# Nanobody design against an archaeal ArsR family regulator

A leucine on one helix sat in the middle of this binding site, with a methionine, an alanine and charged side chains around it. The target was an archaeal ArsR family transcriptional regulator, possibly a single domain of it, and the binder was a nanobody. All structures and binding effects described here were predicted by computation, and none was measured.

Target sequence: MSLSIVEVLEKNGPMTDIDLLKELKSNLGEVSFRELNRELMKLELAGILRVSRLTKGKRHVELIGIR

Starting nanobody: QVQLQESGGGLVEAGGSLRLSCLGSGLSSKNYQEGWFRQAPGKEREFVASIDWRRGQTNYADSVKGRFTISRDNAKNTVYLQMSSLKPEDTAVYYCAGLDSYNDVVWGQGTQVTVSS

Predicted starting complex, target first:
């Protein structure tokens, strides 16, 4: 799943966690928010992406150091 | 099996400083990423800082950049978070995090940091 997250963000640029989940479901089949959140924290720890808060509980996801 | 133990939390006045420590055990030679997350009451756990000690690369959340410094003493298997210019908004439980040999996140028990105004 982590490689697919990186590939989606490389292709689409920064996106909300809701839209990212939608893309992952389209590519991988069933994916839960719990699974997504776990993978996002792994990638944050690894310094690959950042997750920031938007209003109303939505979150913004973007790759670190992308051109 | 990776185990992480935090220490150094406490009560501190706004503008003050605090140093958190995270002692790691069971670390493998392939797990070079460690970091800190925090969780305030009623909020989701959020990233604070990370270090890749093989490459020497660090990353910080925008909210702490310039105020917090992550570092590691490799001889002691200990990661530090030096927190300066503390604000009430920094009040949270701080969790040390690392990656195990299966590339899964391992969490410490957490240490409370409370910043009073």
């Amino acid at each position: 799943m982590s490689l697919s997250i990186v590939e989606v963000l490389e292709k689409n640029g920064p996106m909300t966690d809701i839209d990212l989940l939608k893309e992952l479901k389209s590519n991988l089949g069933e994916v839960s928010f719990r699974e997504l959140n776990r993978e996002l924290m792994k990638l944050e720890l690894a310094g690959i992406l950042r997750v920031s808060r938007l209003t109303k509980g939505k979150r913004h996801v973007e790759l670190i150091g992308i051109r | 099996q990776v185990q992480l133990q935090e220490s150094g939390g406490g009560l501190v006045e706004a503008g003050g400083s605090l140093r958190l420590s995270c002692l790691g055990s069971g670390l493998s030679s392939k797990n070079y990423q460690e970091g800190w997350f925090r969780q305030a009451p009623g909020k989701e756990r959020e990233f604070v800082a990370s270090i890749d000690w093989r490459r020497g690369q660090t990353n910080y959340a925008d909210s702490v950049k310039g105020r917090f410094t992550i570092s590691r003493d490799n001889a002691k298997n200990t990661v530090y978070l030096q927190m300066s210019s503390l604000k009430p908004e920094d009040t949270a439980v701080y969790y040390c995090a690392g990656l195990d040999s299966y590339n899964d996140v391992v969490w410490g028990q957490g240490t409370q940091v409370t910043v009073s105004s």

Residues are numbered sequentially along each chain, without an antibody numbering scheme. In the starting model, the binder's Phe37, Ser50, Ala97, Leu99 and Val105 surrounded target Leu45, while its Asp104 formed a salt bridge with target Lys42. Each trial altered the binder and was compared with the best design so far.

## Trial 1

Gln33→Ala + Gly98→Leu ranked better than the start and was carried forward. In CDR1, Gln33 had rested on target Ala46, whereas the alanine met target Leu45. Leu98 in CDR3 only grazed Leu45, as the glycine had, but neighboring Leu99 gained contact with target Lys42. The shorter, nonpolar residue at 33 may have suited this hydrophobic patch, though neither substitution was tested alone.

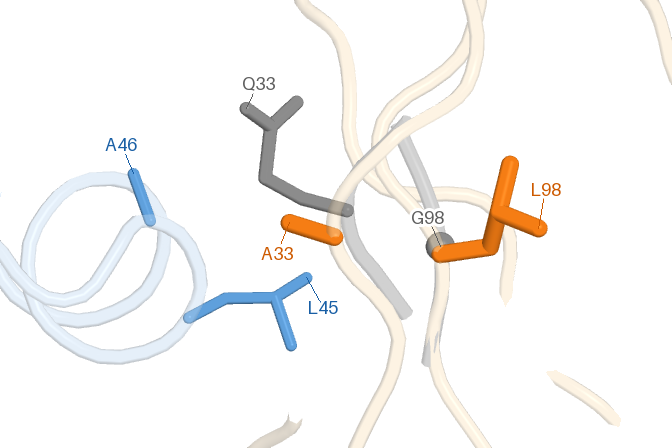
Gln33→Ala + Gly98→Leu beside target Leu45 and Ala46, with old side chains in gray, new ones in orange and target residues in blue. These views use one predicted model apiece and draw its polar contacts as dashes; a bond that most other predictions lack is treated as absent in the text.

## Trial 2

Glu34→Tyr + Asn59→Lys + Leu99→Val ranked far worse. Leu99 had spanned target Lys42, Leu45 and Ala46, but the shorter valine reached only Leu45, and binder Ala33 and Ala97 lost their packing on that leucine. Tyr34 stayed peripheral, and new contact between Lys59 in CDR2 and target Gly47 did not compensate. Thinner coverage of the helix was a plausible cause.

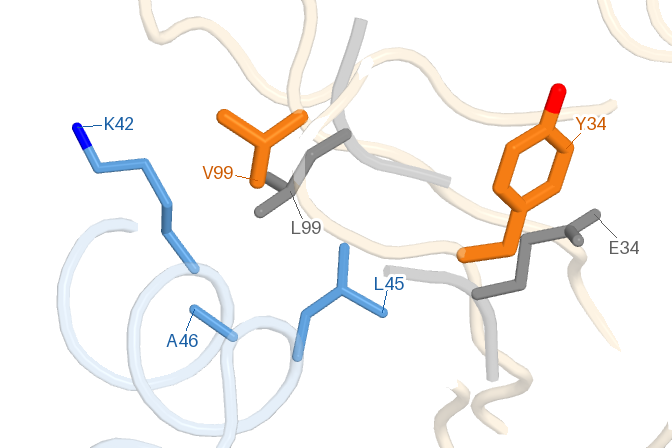
Leu99→Val + Glu34→Tyr near target Lys42, Leu45 and Ala46.

## Trial 3

Gln57→Arg + Val105→Ile ranked better and became the best design so far. Isoleucine kept the valine's contacts with target Lys42 and Leu45 and extended to Met41, so its extra carbon probably filled space along the helix. Neither residue at CDR2 position 57 touched the target steadily in these models, but a contribution from the arginine could not be excluded.

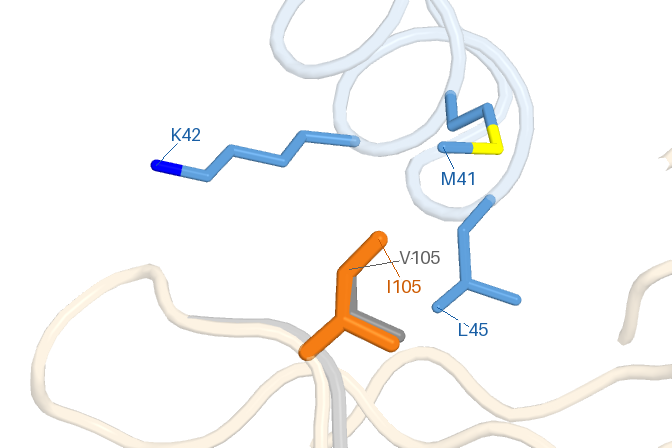
Val105→Ile against target Met41, Lys42 and Leu45.

## Trial 4

Tyr32→Trp + Asp52→Leu + Asp104→Met ranked better, and all three were kept. Asp52 in CDR2 had made no stable contact, whereas leucine packed against target Ala46. Trp32, like the tyrosine, had no lasting contact. Met104 merely brushed target Lys42, giving up the aspartate's salt bridges to Arg38 and Lys42. Exposed salt bridges compete with water, so the new nonpolar contact may have been worth more.

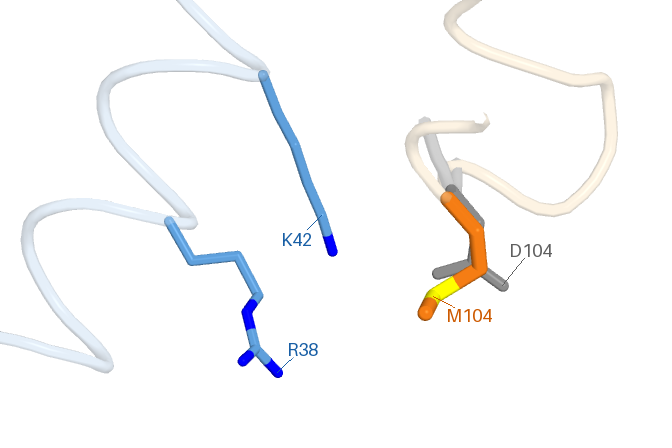
Asp104→Met beside target Arg38 and Lys42.

## Trial 5

Gly35→Ala + Ala97→Gly ranked far worse, and the complex could not be modelled reliably. Gly35 in CDR1 had lain at the edge of target Leu45, and Ala97 in CDR3 had packed against it. Moving a methyl group from 97 to 35 may have both removed support and crowded the leucine, or disturbed the nanobody's fold.

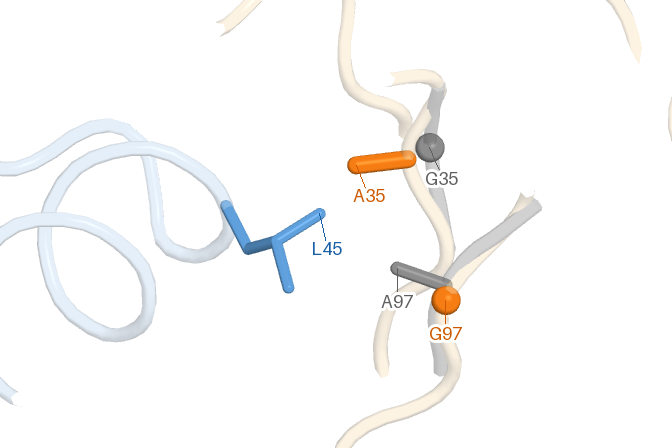
Ala97→Gly + Gly35→Ala near target Leu45, with the variant laid onto the earlier design's pose.

## Trial 6

With Ala33→Met + Arg57→Val, the design ranked far worse. Methionine packed on target Leu45 and Ala46, which Ala33 by now only skimmed. However, binder Leu52 lost Ala46 and Ile105 lost Leu45, suggesting that the added bulk displaced other contacts. Valine also removed a hydrogen bond that Arg57 made to the backbone of target Gly47 in the best design so far.

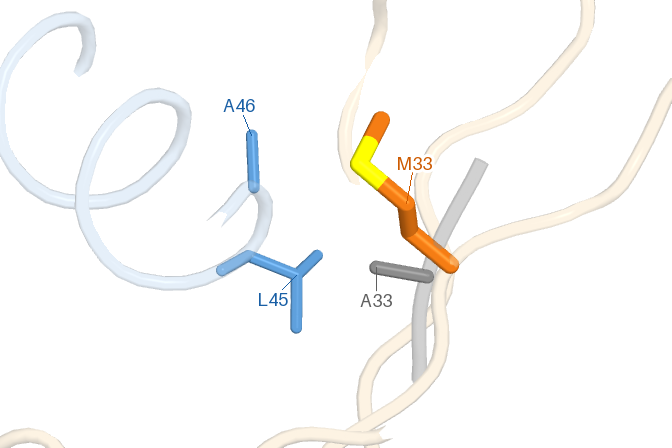
Ala33→Met against target Leu45 and Ala46.

## Trial 7

Ala33→Leu + Gly35→Tyr ranked far worse and left the binding orientation uncertain. Both original residues were tiny and lay just within reach of target Leu45. Larger side chains may have taken the room that the helix needed.

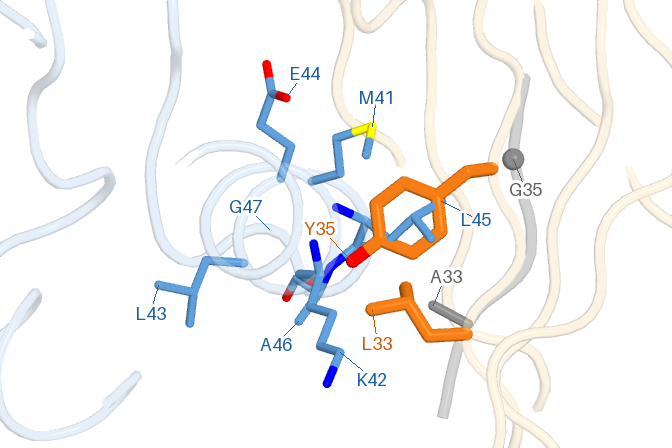
Ala33→Leu + Gly35→Tyr overlaid on the earlier design's pose, along target Met41 through Gly47.

## Trial 8

Leu52→Asn + Met104→Asp + Ile105→Leu ranked worse. Asp104 restored the salt bridge to target Lys42, but Asn52 gave up the packing on Ala46. Leu105 kept target Met41 and Lys42 while trading Leu45 for Arg38. Binder Ala97 also lost Leu45, and framework Glu46 lost its salt bridge to target Arg53. As in trial 4, the design with Leu52 outranked the one with Asp104, although a third substitution again clouded the comparison.

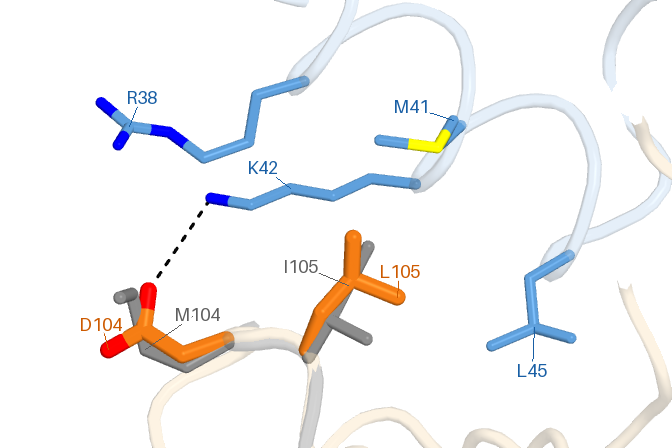
Ile105→Leu + Met104→Asp near target Arg38, Met41, Lys42 and Leu45.

## Trial 9

The pair Asn103→Glu + Ile105→Tyr ranked far worse. Asn103 in CDR3 had made a backbone hydrogen bond to target Lys42, while glutamate hardly met the lysine despite its opposite charge. Tyr105 touched the same residues as isoleucine, yet binder Leu99 lost target Leu45 and the bridge from binder Glu46 to target Arg53 disappeared. The larger ring may have shifted the fit.

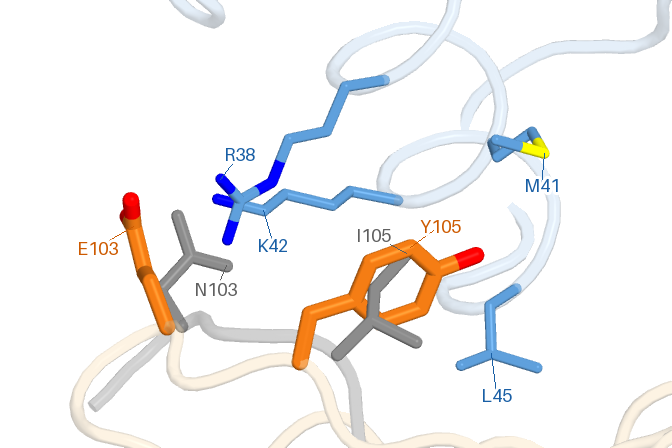
Ile105→Tyr + Asn103→Glu beside target Arg38, Met41, Lys42 and Leu45.

## Trial 10

Ala33→Gly + Ser50→Arg + Ile105→Val ranked far worse. Gly33 lost the alanine's light contacts, and Val105 no longer reached target Met41. Ser50 in CDR2 had hydrogen-bonded to the backbone of target Leu45, whereas arginine packed on Leu45 and Gly47 without that bond. Binder Leu99 gained target Ala46, but the combined losses apparently mattered more.

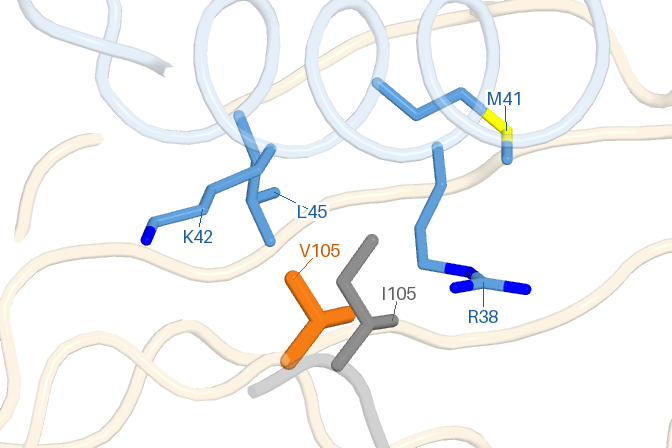
Ile105→Val near target Arg38, Met41, Lys42 and Leu45.

## Trial 11

Ser50→Asn + Leu52→Tyr ranked worse. Asn50 preserved the serine's packing and hydrogen bond at target Leu45. Tyr52 kept contact with target Ala46 and added a hydrogen bond to its backbone, while binder Trp32 and Leu99 also reached Ala46. These contacts did not explain the decline.

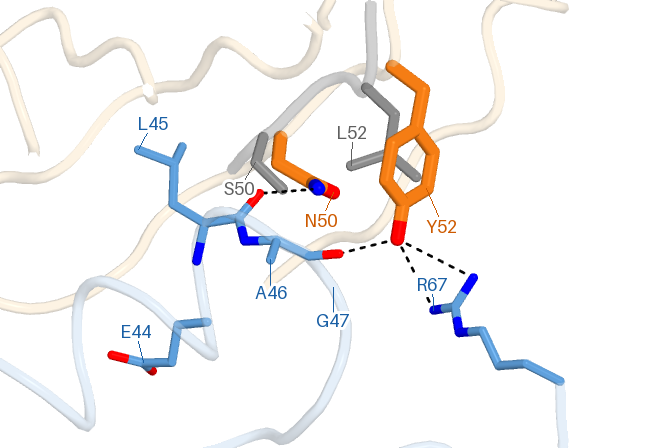
Ser50→Asn + Leu52→Tyr around target Glu44, Leu45, Ala46, Gly47 and Arg67.

## Trial 12

Ala33→Leu + Glu34→Asp + Gly35→Phe ranked far worse, with no dependable model of the complex. All three positions had bordered target Leu45. As in trial 7, bulk at 33 and 35 may have blocked the helix, while the role of Asp34 remained unknown.

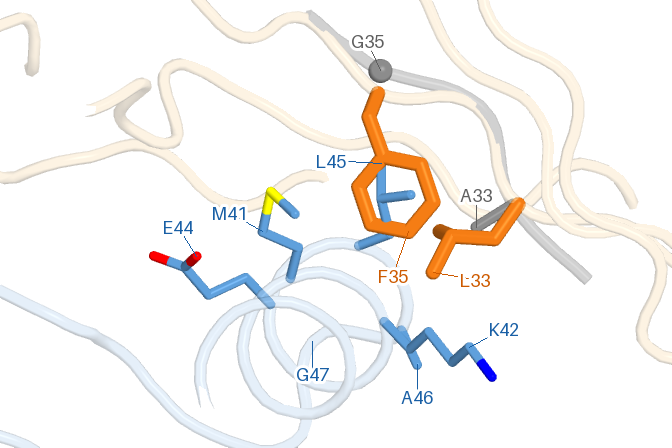
Ala33→Leu + Gly35→Phe placed on the earlier design's pose, near target Met41, Lys42, Leu45 and Ala46.

## Trial 13

Combining Ala33→Leu + Ala97→Gly gave a design that ranked far worse. Leu33 packed on target Ala46, but binder Leu52 lost that contact, as it had alongside Met33. Gly97 retained only a glancing contact with target Leu45. Positions 33 and 52 seemed to compete for space, and losing the methyl group at 97 probably added to the cost.

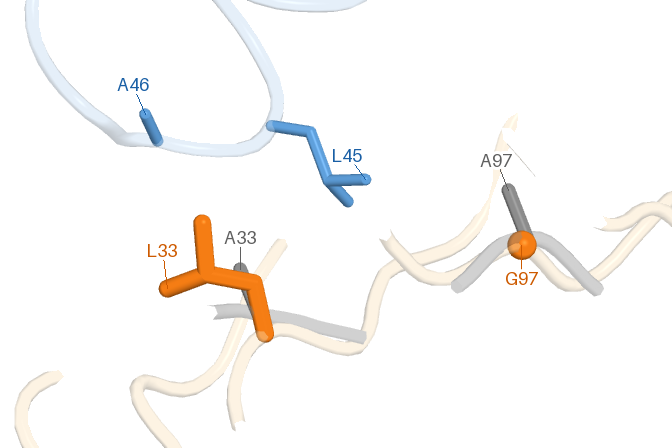
Ala33→Leu + Ala97→Gly beside target Leu45 and Ala46.

## Trial 14

Ala33→Gln + Asn59→Tyr + Ile105→Arg ranked far worse and yielded no trustworthy binding arrangement. Gln33 had been compatible with the starting complex, and Asn59 had only skirted target Gly47 and Ile64. Arg105 was the likeliest culprit, since it replaced packing on target Met41, Lys42 and Leu45 with a positive charge near Arg38 and Lys42.

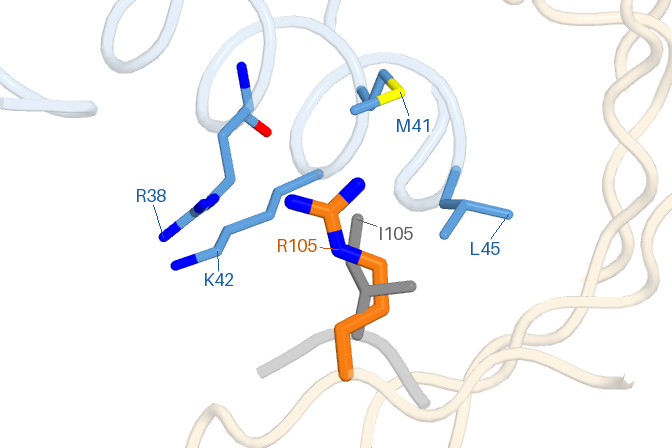
Ile105→Arg superimposed on the earlier design's pose, near target Arg38, Met41, Lys42 and Leu45.

## Trial 15

Leu99→Gln + Asn103→Asp + Ile105→Gly ranked far worse, and the binder's placement became unclear. Both hydrophobic CDR3 side chains that had covered target Lys42 and Leu45 were gone, one made polar and the other removed. That loss could account for the result, whatever Asp103 did to the hydrogen bond with Lys42.

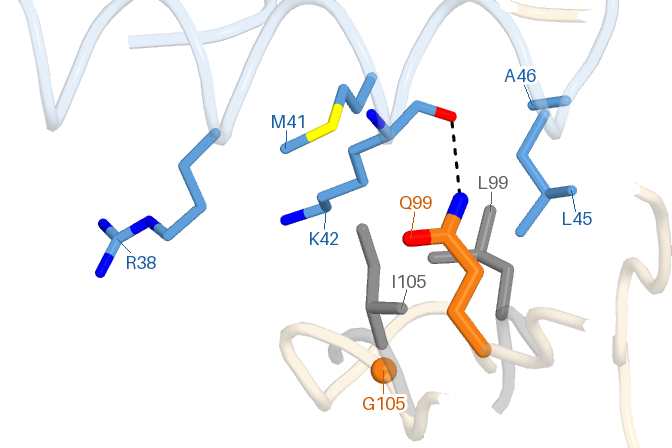
Leu99→Gln + Ile105→Gly near target Arg38, Met41, Lys42, Leu45 and Ala46.

## Trial 16

Leu99→Phe + Asn103→Ser ranked far worse, without a convincing model of the complex. Both original residues had contacted target Lys42, and Leu99 had also met Leu45. Phenylalanine is hydrophobic too, so its shape may have been the problem, or serine may have altered the loop's conformation.

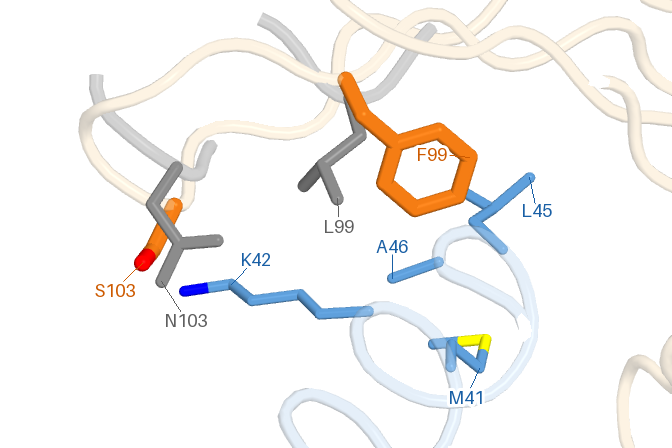
Leu99→Phe + Asn103→Ser laid onto the earlier design's pose, near target Met41, Lys42, Leu45 and Ala46.

## The resulting design

The best design overall came from trial 4 and carried Tyr32→Trp + Gln33→Ala + Asp52→Leu + Gln57→Arg + Gly98→Leu + Asp104→Met + Val105→Ile. It ranked far better than the start, and its interface was predicted with confidence.

Final nanobody: QVQLQESGGGLVEAGGSLRLSCLGSGLSSKNWAEGWFRQAPGKEREFVASILWRRGRTNYADSVKGRFTISRDNAKNTVYLQMSSLKPEDTAVYYCALLDSYNMIVWGQGTQVTVSS

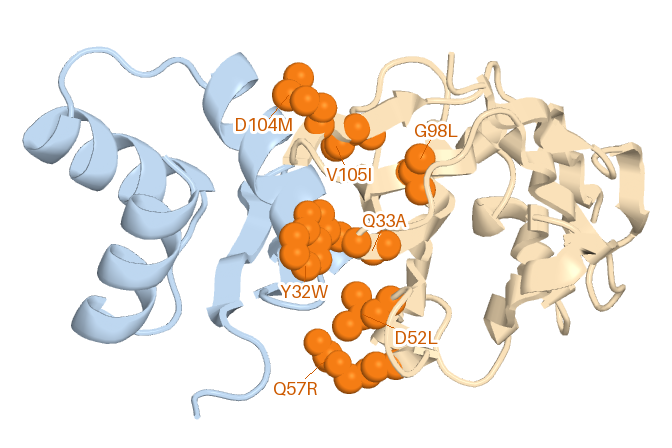
The whole final complex, with the target in pale blue, the binder in pale orange and side chains that differ from the start as orange spheres.

## What the predictions favored

The predictions favored a snug, mostly nonpolar pocket for target Leu45, built from binder Phe37, Ser50, Ala97, Leu99 and Ile105. Medium-sized aliphatic residues suited 99 and 105, with isoleucine also reaching target Met41 alongside framework Phe37 and Trp107. Binder Leu52 covered target Ala46, and Phe47 rested on target Glu44. Alanine at 33 and 97 and glycine at 35 appeared to leave the right amount of room.

Polar contacts completed the modelled interface. Binder Ser50 and Arg57 hydrogen-bonded to the target backbone at Leu45 and Gly47, and Asn103 made a backbone hydrogen bond to target Lys42. Binder Glu46 paired with target Arg53, although binder Lys43 placed a like charge nearby. A salt bridge from position 104 was dispensable.

Every substitution came with others, so preferences at single positions remained inferences. With that limit, the predictions argued against enlarging 33 or 35, putting glycine at 33 or 97, replacing Ser50 or Asn103, and placing shorter, aromatic or polar residues at 99 or 105. They also disfavored gaining a contact at the expense of the packing around target Leu45.